# Fitting a nanobody to a helix-turn-helix regulator

A largely helical protein surface poses a mixed chemical problem: oily side chains sit beside charged ones, and a binder must cover the first without stranding the second away from water. The target here is a helix-turn-helix transcriptional regulator from Enterobacterales, and the binder is a nanobody with three variable loops, CDR1 to CDR3.

Target sequence: MDKKYKIIRAREVMNLIGFRARSSFDYFYKDPENHFPAPVNITKSRYGWVSSEVDAWLAERLEARGRNNPGKDA

Starting nanobody: QVQLQESGGGVVGPGGSLRLACAFSGRTDDLAVSAWFRQTPGEERDFVAAIFSVSGGTSYGDFVEGRFTITRDNAKNTVNLQMNFLKPEDTADYYCAALEVLTPFNMRLYWGQGTQVTVSS

A model of the two together, with the target as the first chain:
Amino acid sequence: MDKKYKIIRAREVMNLIGFRARSSFDYFYKDPENHFPAPVNITKSRYGWVSSEVDAWLAERLEARGRNNPGKDA
Amino acid sequence: QVQLQESGGGVVGPGGSLRLACAFSGRTDDLAVSAWFRQTPGEERDFVAAIFSVSGGTSYGDFVEGRFTITRDNAKNTVNLQMNFLKPEDTADYYCAALEVLTPFNMRLYWGQGTQVTVSS
């Protein structure tokens, strides 16, 4: 069992990536330049994000910074 | 700020095992990701493994091939890397890292000092 598939809701994603305001987060994930995973429907009216996809997005940012010089933040 | 200190490196024969530990001190409450990277001389740092604080999920570099396991011990404030079935190509300096996400556009990466792993043929 090396993969976990959870659907995490917007508040949990916002806490993970540093958003306080829902509208700012909504604008962020809908902007294709950010390459953030698209949400998936849980029901017709409820949606969330696959945790492994959010993890992958974070992992890409981590890996890119890990190759760059320490102490430089974007 | 956060400080990271690795331990557990050493010399082992092929097929052997080592357990690396990374001890965190300072402000650790907002670290989104804890990770291990490795580096051989003349190369960029290569991603080994990550553990994600909120989801509890893990991610591994392709070369790990199921041989390594990353875990977090909140009581001891450590992140550990169990390395099994070690190969000579696993020889490298291993670095603990932690990612603080202030915003999606302002992330800070903290590094430990590194610990050497040598797999002798």
């Amino acid at each position: 069992m090396d993969k976990k598939y959870k659907i995490i809701r917007a508040r949990e994603v916002m806490n993970l990536i540093g958003f306080r305001a829902r509208s700012s987060f909504d604008y962020f994930y809908k902007d294709p330049e950010n390459h953030f995973p698209a949400p998936v429907n849980i029901t017709k009216s409820r949606y969330g994000w696959v945790s492994s996809e959010v993890d992958a997005w974070l992992a890409e940012r981590l890996e890119a910074r890990g190759r760059n010089n320490p102490g430089k933040d974007a | 700020q956060v400080q990271l200190q690795e331990s557990g490196g050493g010399v082992v024969g092929p097929g052997g095992s080592l357990r690396l530990a990374c001890a965190f001190s300072g402000r650790t409450d907002d670290l989104a990701v804890s990770a291990w990277f490795r580096q051989t001389p003349g190369e960029e740092r290569d991603f080994v493994a990550a553990i994600f604080s909120v989801s509890g999920g893990t991610s591994y570099g392709d070369f790990v091939e199921g041989r390594f396991t990353i875990t977090r011990d909140n009581a001891k404030n450590t992140v550990n890397l169990q390395m099994n079935f070690l190969k000579p190509e696993d020889t490298a300096d291993y670095y603990c890292a932690a990612l603080e996400v202030l915003t999606p556009f302002n992330m800070r990466l903290y590094w430990g000092q590194g610990t050497q792993v040598t797999v002798s043929s």

All structures and outcomes here are computed predictions, not experimental measurements. Each variant is made from and compared with the parent sequence, the best design up to that point. Residues are numbered sequentially along each chain, not by an antibody scheme.

## Variant 1

Is binding gained or reduced with tyrosine in place of the binder's Phe52?

Prediction: Gained, by a large margin. The starting nanobody has no reliable placement on the target, whereas Tyr52 in CDR2 now rests against target Asp55, Leu58 and Ala59. Tyrosine keeps the aromatic ring and adds a hydroxyl, which may suit this border between oily and charged surface. This becomes the parent sequence.

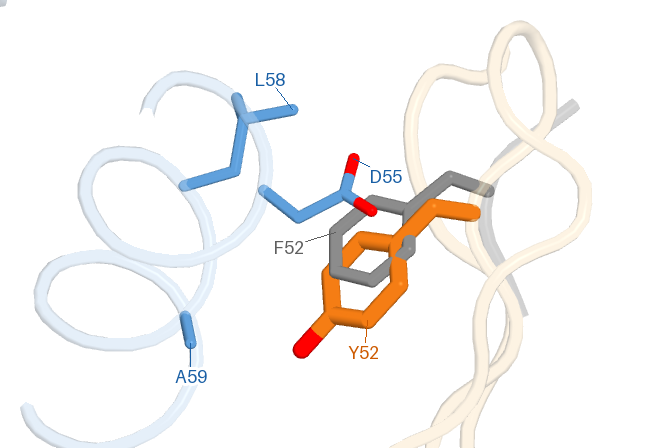
Tyrosine (orange) in place of Phe52 (gray), with target Asp55, Leu58 and Ala59 in blue. Here and below, any dashes link polar atoms that lie close in one sampled model; the text follows the consensus of the predictions, so the two can differ.

## Variant 2

Is binding enhanced by leucine in place of the binder's Val54, serine in place of Thr58 and glutamine in place of Phe105?

Prediction: Yes, enhanced. In CDR2, Leu54 keeps valine's backbone hydrogen bond to target Lys6 and its contacts with Ile8 and Leu16, and the longer side chain also reaches Glu12. Ser58 loses a faint contact with target Asp2. In CDR3, Gln105 gives up packing against target Phe28 and grazes Asn34. No change can be credited alone, and all three are carried forward.

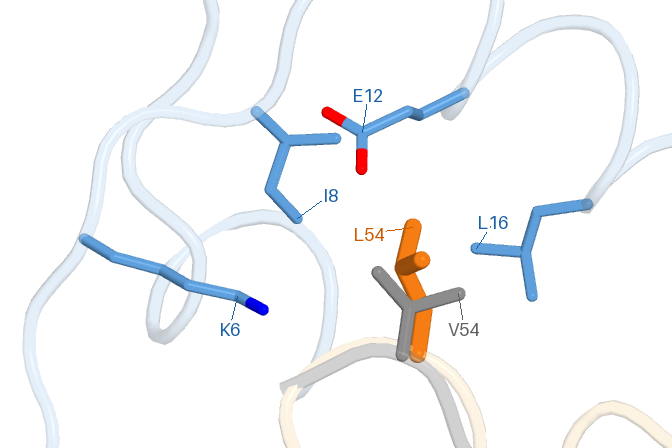
Leucine in place of Val54, with target Lys6, Ile8, Glu12 and Leu16.

## Variant 3

Does serine in place of the binder's Gly57 leave the target bound more firmly than the parent sequence does?

Prediction: No, less firmly. Either residue at this CDR2 position only brushes target Asp55, so the contacts do not explain the loss. The loop may favor a backbone shape that glycine adopts more easily.

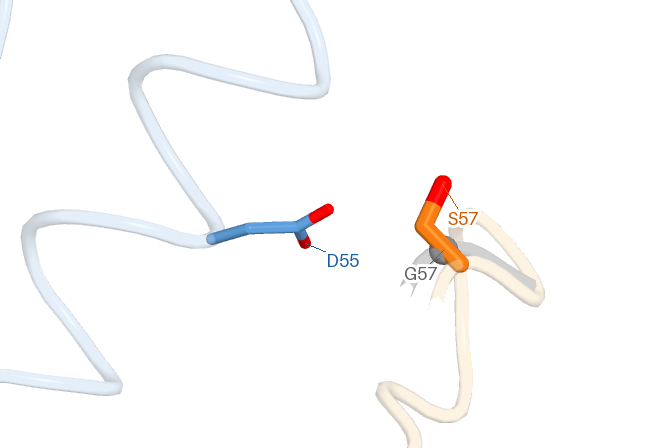
Serine in place of Gly57, with target Asp55.

## Variant 4

Could isoleucine in place of Ser55 and lysine in place of Leu99 cost the binder some of its grip?

Prediction: Yes, the grip loosens sharply, and no dependable bound arrangement remains. In the parent sequence, Ser55 in CDR2 hydrogen-bonds to target Asp55, and Leu99 in CDR3 lies against target Leu62. Isoleucine's side chain cannot make that bond, and lysine brings charge to an oily contact. Either could be responsible.

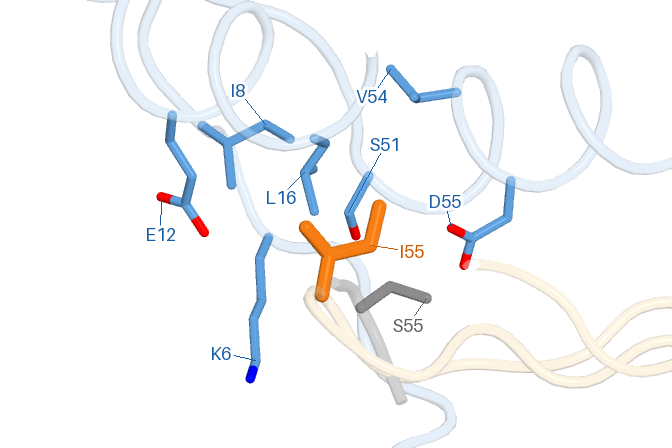
Isoleucine in place of Ser55, with target residues including Ser51, Val54 and Asp55.

## Variant 5

What is the binding outcome of isoleucine in place of the binder's Leu109?

Prediction: A large reduction. This CDR3 position still meets target Arg65, but target Leu62 exchanges its contact with binder Ala35 for one with binder Val33. Isoleucine branches closer to the backbone than leucine, which may shift how the nanobody sits.

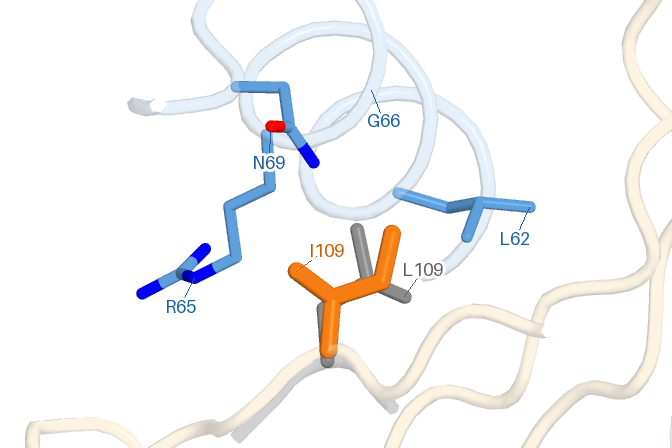
Isoleucine in place of Leu109, with target Leu62, Arg65, Gly66 and Asn69.

## Variant 6

Is binding gained or reduced with proline in place of the binder's Ala32?

Prediction: Greatly reduced. Ala32 in CDR1 nestles against target Leu16 and Leu58, and with proline the nanobody's placement becomes uncertain. Proline restricts the backbone and removes its amide hydrogen, which could distort a closely fitting loop.

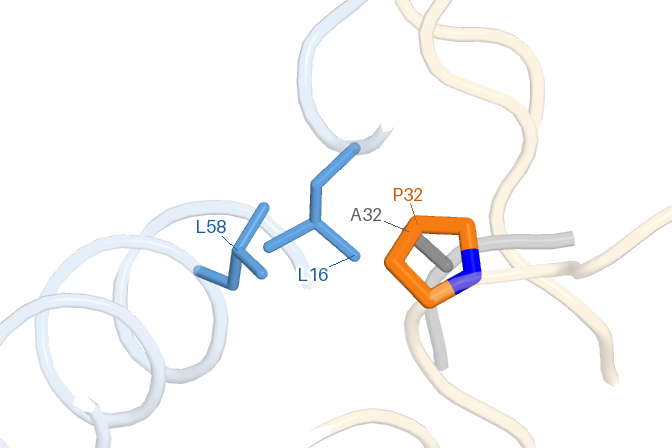
Proline in place of Ala32, with target Leu16 and Leu58.

## Variant 7

Is binding enhanced by isoleucine in place of the binder's Tyr52, leucine in place of Ser55 and phenylalanine in place of Met107?

Prediction: No, severely diminished, with no convincing complex. CDR2 loses both the ring that covers target Asp55, Leu58 and Ala59 and the serine that bonds to Asp55. In CDR3, flexible Met107 lies along target Trp57, Arg61 and Arg65, where a rigid ring may fit poorly. This variant cannot separate the three effects.

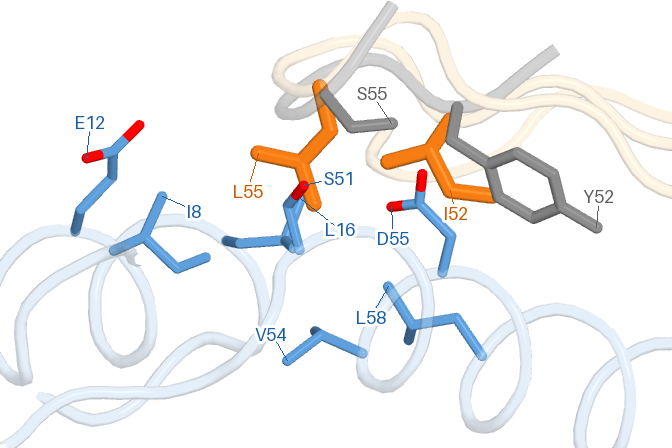
Leucine in place of Ser55 and isoleucine in place of Tyr52, with target residues including Leu16, Asp55 and Leu58.

## Variant 8

Is the target held more firmly with tyrosine in place of the binder's Leu54 and glycine in place of Ser55?

Prediction: No, far less firmly, and the nanobody finds no clear seat. Leu54 fits against target Ile8, Glu12 and Leu16, where tyrosine may be too bulky. Glycine has no side chain to offer target Asp55, so either CDR2 change could do the damage.

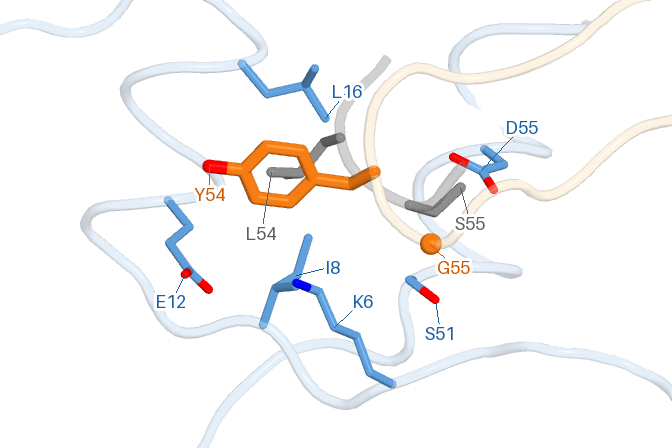
Tyrosine in place of Leu54 and glycine in place of Ser55, with target residues including Ile8, Glu12, Leu16 and Asp55.

## Variant 9

Could serine in place of Thr103 cost the binder some of its grip?

Prediction: No, the grip stays about as before. Both residues at this CDR3 position merely skim target Ile17 and Gly18, so threonine's extra methyl group seems to matter little in this setting. The parent sequence keeps threonine.

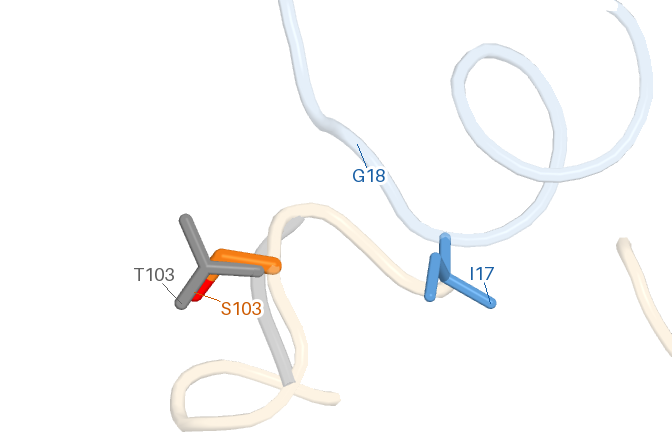
Serine in place of Thr103, with target Ile17 and Gly18.

## Variant 10

What happens to binding with only isoleucine in place of the binder's Tyr52?

Prediction: A large reduction. Without tyrosine against target Asp55, Leu58 and Ala59, the nanobody has no reliable placement, so this change alone could account for variant 7. Since phenylalanine also fares poorly here, oiliness appears insufficient, and the ring and hydroxyl may work together.

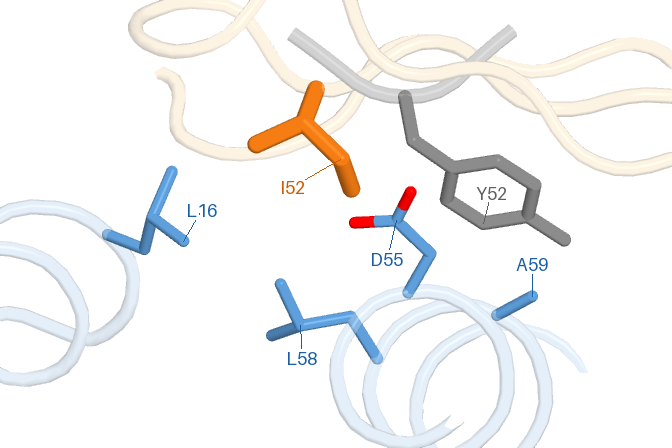
Isoleucine in place of Tyr52, with target Leu16, Asp55, Leu58 and Ala59.

## Variant 11

Is binding gained or reduced with asparagine in place of the binder's Gly56, proline in place of Leu102 and tyrosine in place of Leu109?

Prediction: Heavily reduced, leaving the complex ill defined. In the parent sequence, Gly56 in CDR2 has no lasting target contact, Leu102 in CDR3 grazes target Ile17 and Gly18, and Leu109 leans on target Arg65. The first two changes might reshape their loops, while tyrosine might crowd the arginine.

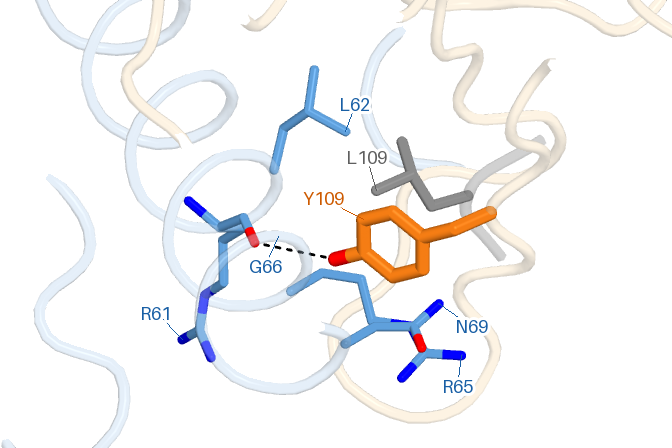
Tyrosine in place of Leu109, with target residues including Arg61, Leu62 and Arg65.

## Variant 12

Is binding enhanced by serine in place of the binder's Gly56, tyrosine in place of Leu99 and phenylalanine in place of Leu102?

Prediction: No, greatly diminished, and no trustworthy arrangement emerges. Of the replaced residues, only Leu99 makes a substantial contact, with target Leu62. A large ring could spoil that fit between two leucines, although the other changes may contribute.

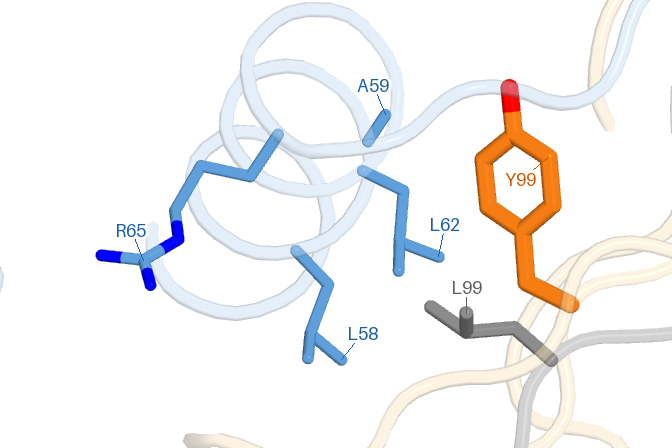
Tyrosine in place of Leu99, with target Leu58, Ala59, Leu62 and Arg65.

## Variant 13

Do tyrosine in place of the binder's Leu54 and glutamine in place of Leu99 leave the target bound more firmly?

Prediction: No, much less firmly, with the nanobody's position unresolved. Tyrosine adds bulk where Leu54 meets target Ile8, Glu12 and Leu16, and glutamine puts a polar amide where Leu99 meets target Leu62. Both contacts plausibly prefer leucine, but neither change is tested alone.

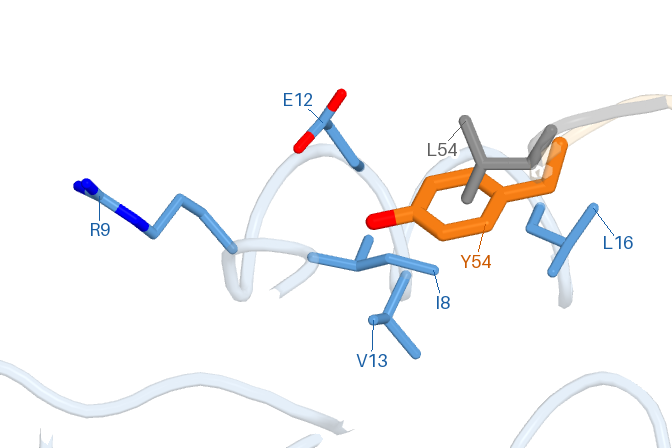
Tyrosine in place of Leu54, laid onto the parent sequence's pose, with target residues including Ile8, Glu12 and Leu16.

## Variant 14

Could valine in place of Leu102 and glycine in place of Pro104 cost the binder some of its grip?

Prediction: No, the grip tightens. Val102, like leucine, only brushes target Ile17 and Gly18. Gly104 trades proline's packing against target Phe19 and Phe28 for a backbone-to-backbone hydrogen bond with target Ile17. Its CDR3 neighbors take over the rings: Thr103 meets target Phe19 and bonds to the backbone of Gly18, while Gln105 settles against target Phe28.

Glycine's flexibility and amide hydrogen probably allow this rearrangement, though valine's share is not isolated. Both changes enter the parent sequence.

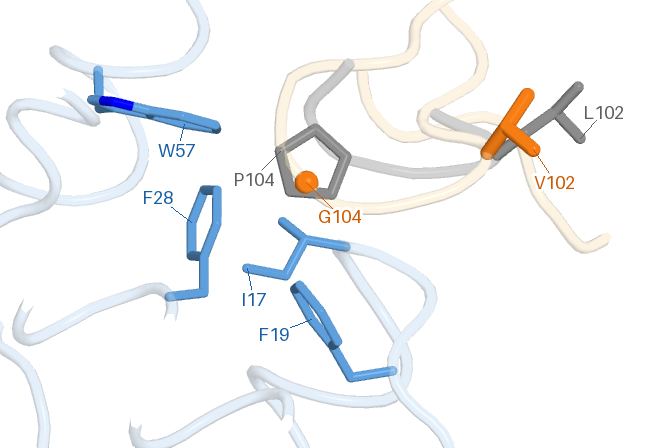
Glycine in place of Pro104 and valine in place of Leu102, with target Ile17, Phe19, Phe28 and Trp57.

## Variant 15

What is the binding outcome of threonine in place of both Ala32 and Gly57 of the binder, with isoleucine in place of Val102?

Prediction: A large reduction. Thr32 still touches target Leu16 and Leu58, Ile102 remains peripheral, and Thr57 even gains a hydrogen bond to target Asp55. However, binder Phe47 loses target Leu62, and binder Tyr52 loses target Leu58. The added bulk may pry apart packing that is worth more than the new bond.

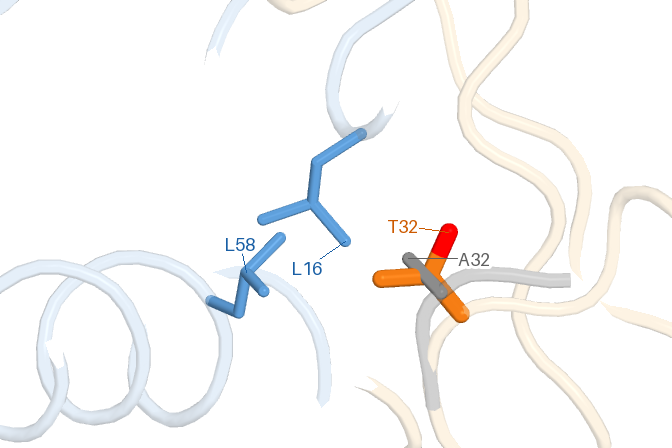
Threonine in place of Ala32, with target Leu16 and Leu58.

## Variant 16

Is binding gained or reduced with methionine in place of the binder's Ala35, serine in place of Tyr52 and aspartate in place of Leu109?

Prediction: Sharply reduced, with no credible placement. Methionine may overfill the space where Ala35 in CDR1 meets target Leu62, and serine removes the ring beside target Leu58. Aspartate could in principle pair with target Arg65, but it gives up leucine's packing there. Any of these could contribute.

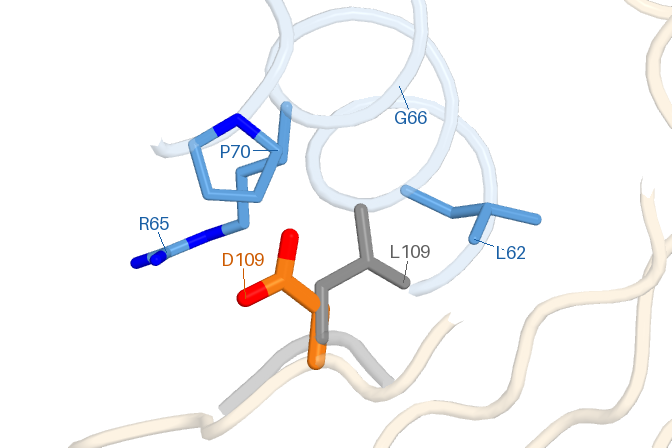
Aspartate in place of Leu109, laid onto the parent sequence's pose, with target Leu62, Arg65, Gly66 and Pro70.

## Variant 17

Is binding enhanced by leucine in place of both Val102 and Gly104 of the binder, with methionine in place of Leu109?

Prediction: No, strongly diminished. Leu104 covers target Phe19 and Phe28 instead of bonding to Ile17. Binder Thr103 and Gln105 lose those rings, and the bond to target Gly18 disappears. Leu102 just grazes that glycine, and Met109 meets target Leu62 instead of Arg65. Undoing the loop rearrangement probably hurts, but position 109 is sensitive too.

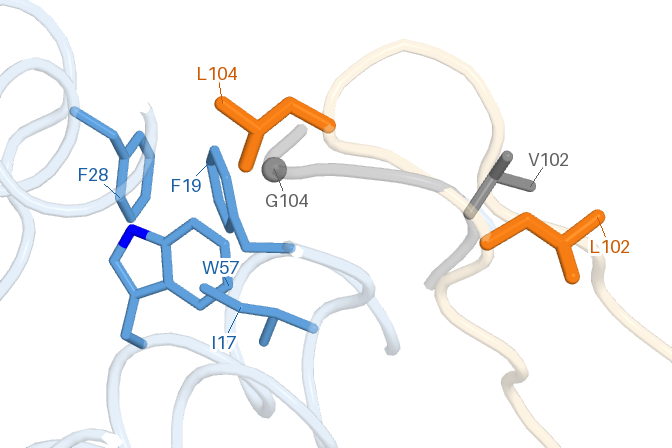
Leucine in place of Gly104 and Val102, with target Ile17, Phe19, Phe28 and Trp57.

## What does this target want from a binder?

The best design is variant 14, predicted to bind far better than the start through a confidently modelled interface. It carries Tyr52, Leu54, Ser58, Val102, Gly104 and Gln105.

Final nanobody: QVQLQESGGGVVGPGGSLRLACAFSGRTDDLAVSAWFRQTPGEERDFVAAIYSLSGGSSYGDFVEGRFTITRDNAKNTVNLQMNFLKPEDTADYYCAALEVVTGQNMRLYWGQGTQVTVSS

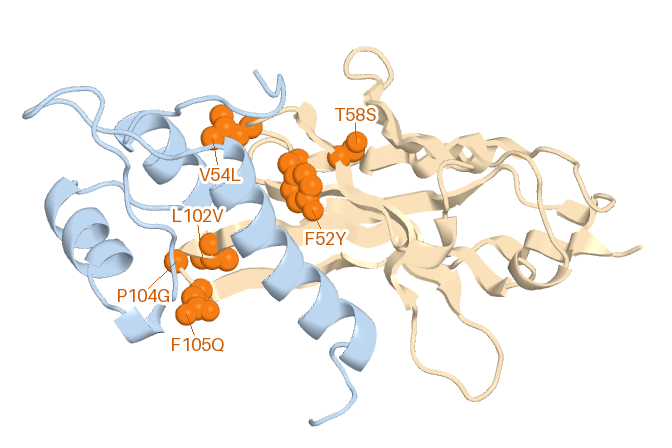
The final complex, with the target pale blue, the binder pale orange and side chains that differ from the start as orange spheres.

The predictions favor close, nonpolar packing around target Leu58 and Leu62, supplied by small Ala32, Val33 and Ala35, framework Phe37 and Phe47, and Leu99. In CDR2, Tyr52 has the clearest support. Leucine at 54, a small hydrogen-bonding residue at 55 and glycine at 57 also appear preferred, though the evidence for 54, 55 and 99 comes only from combined changes.

In CDR3, the predictions favor a flexible Gly104, which joins Thr103 in bonding to the target's backbone. Gln105 lies against target Phe28 and Trp57 and hydrogen-bonds to Asn34 and Arg61, while nonpolar Met107 and Leu109 rest against target Arg65.

The predictions argue against proline at binder position 32, phenylalanine or isoleucine at 52, serine at 57 and isoleucine at 109. More tentatively, they disfavor extra bulk at snug contacts and polar or charged groups at position 99.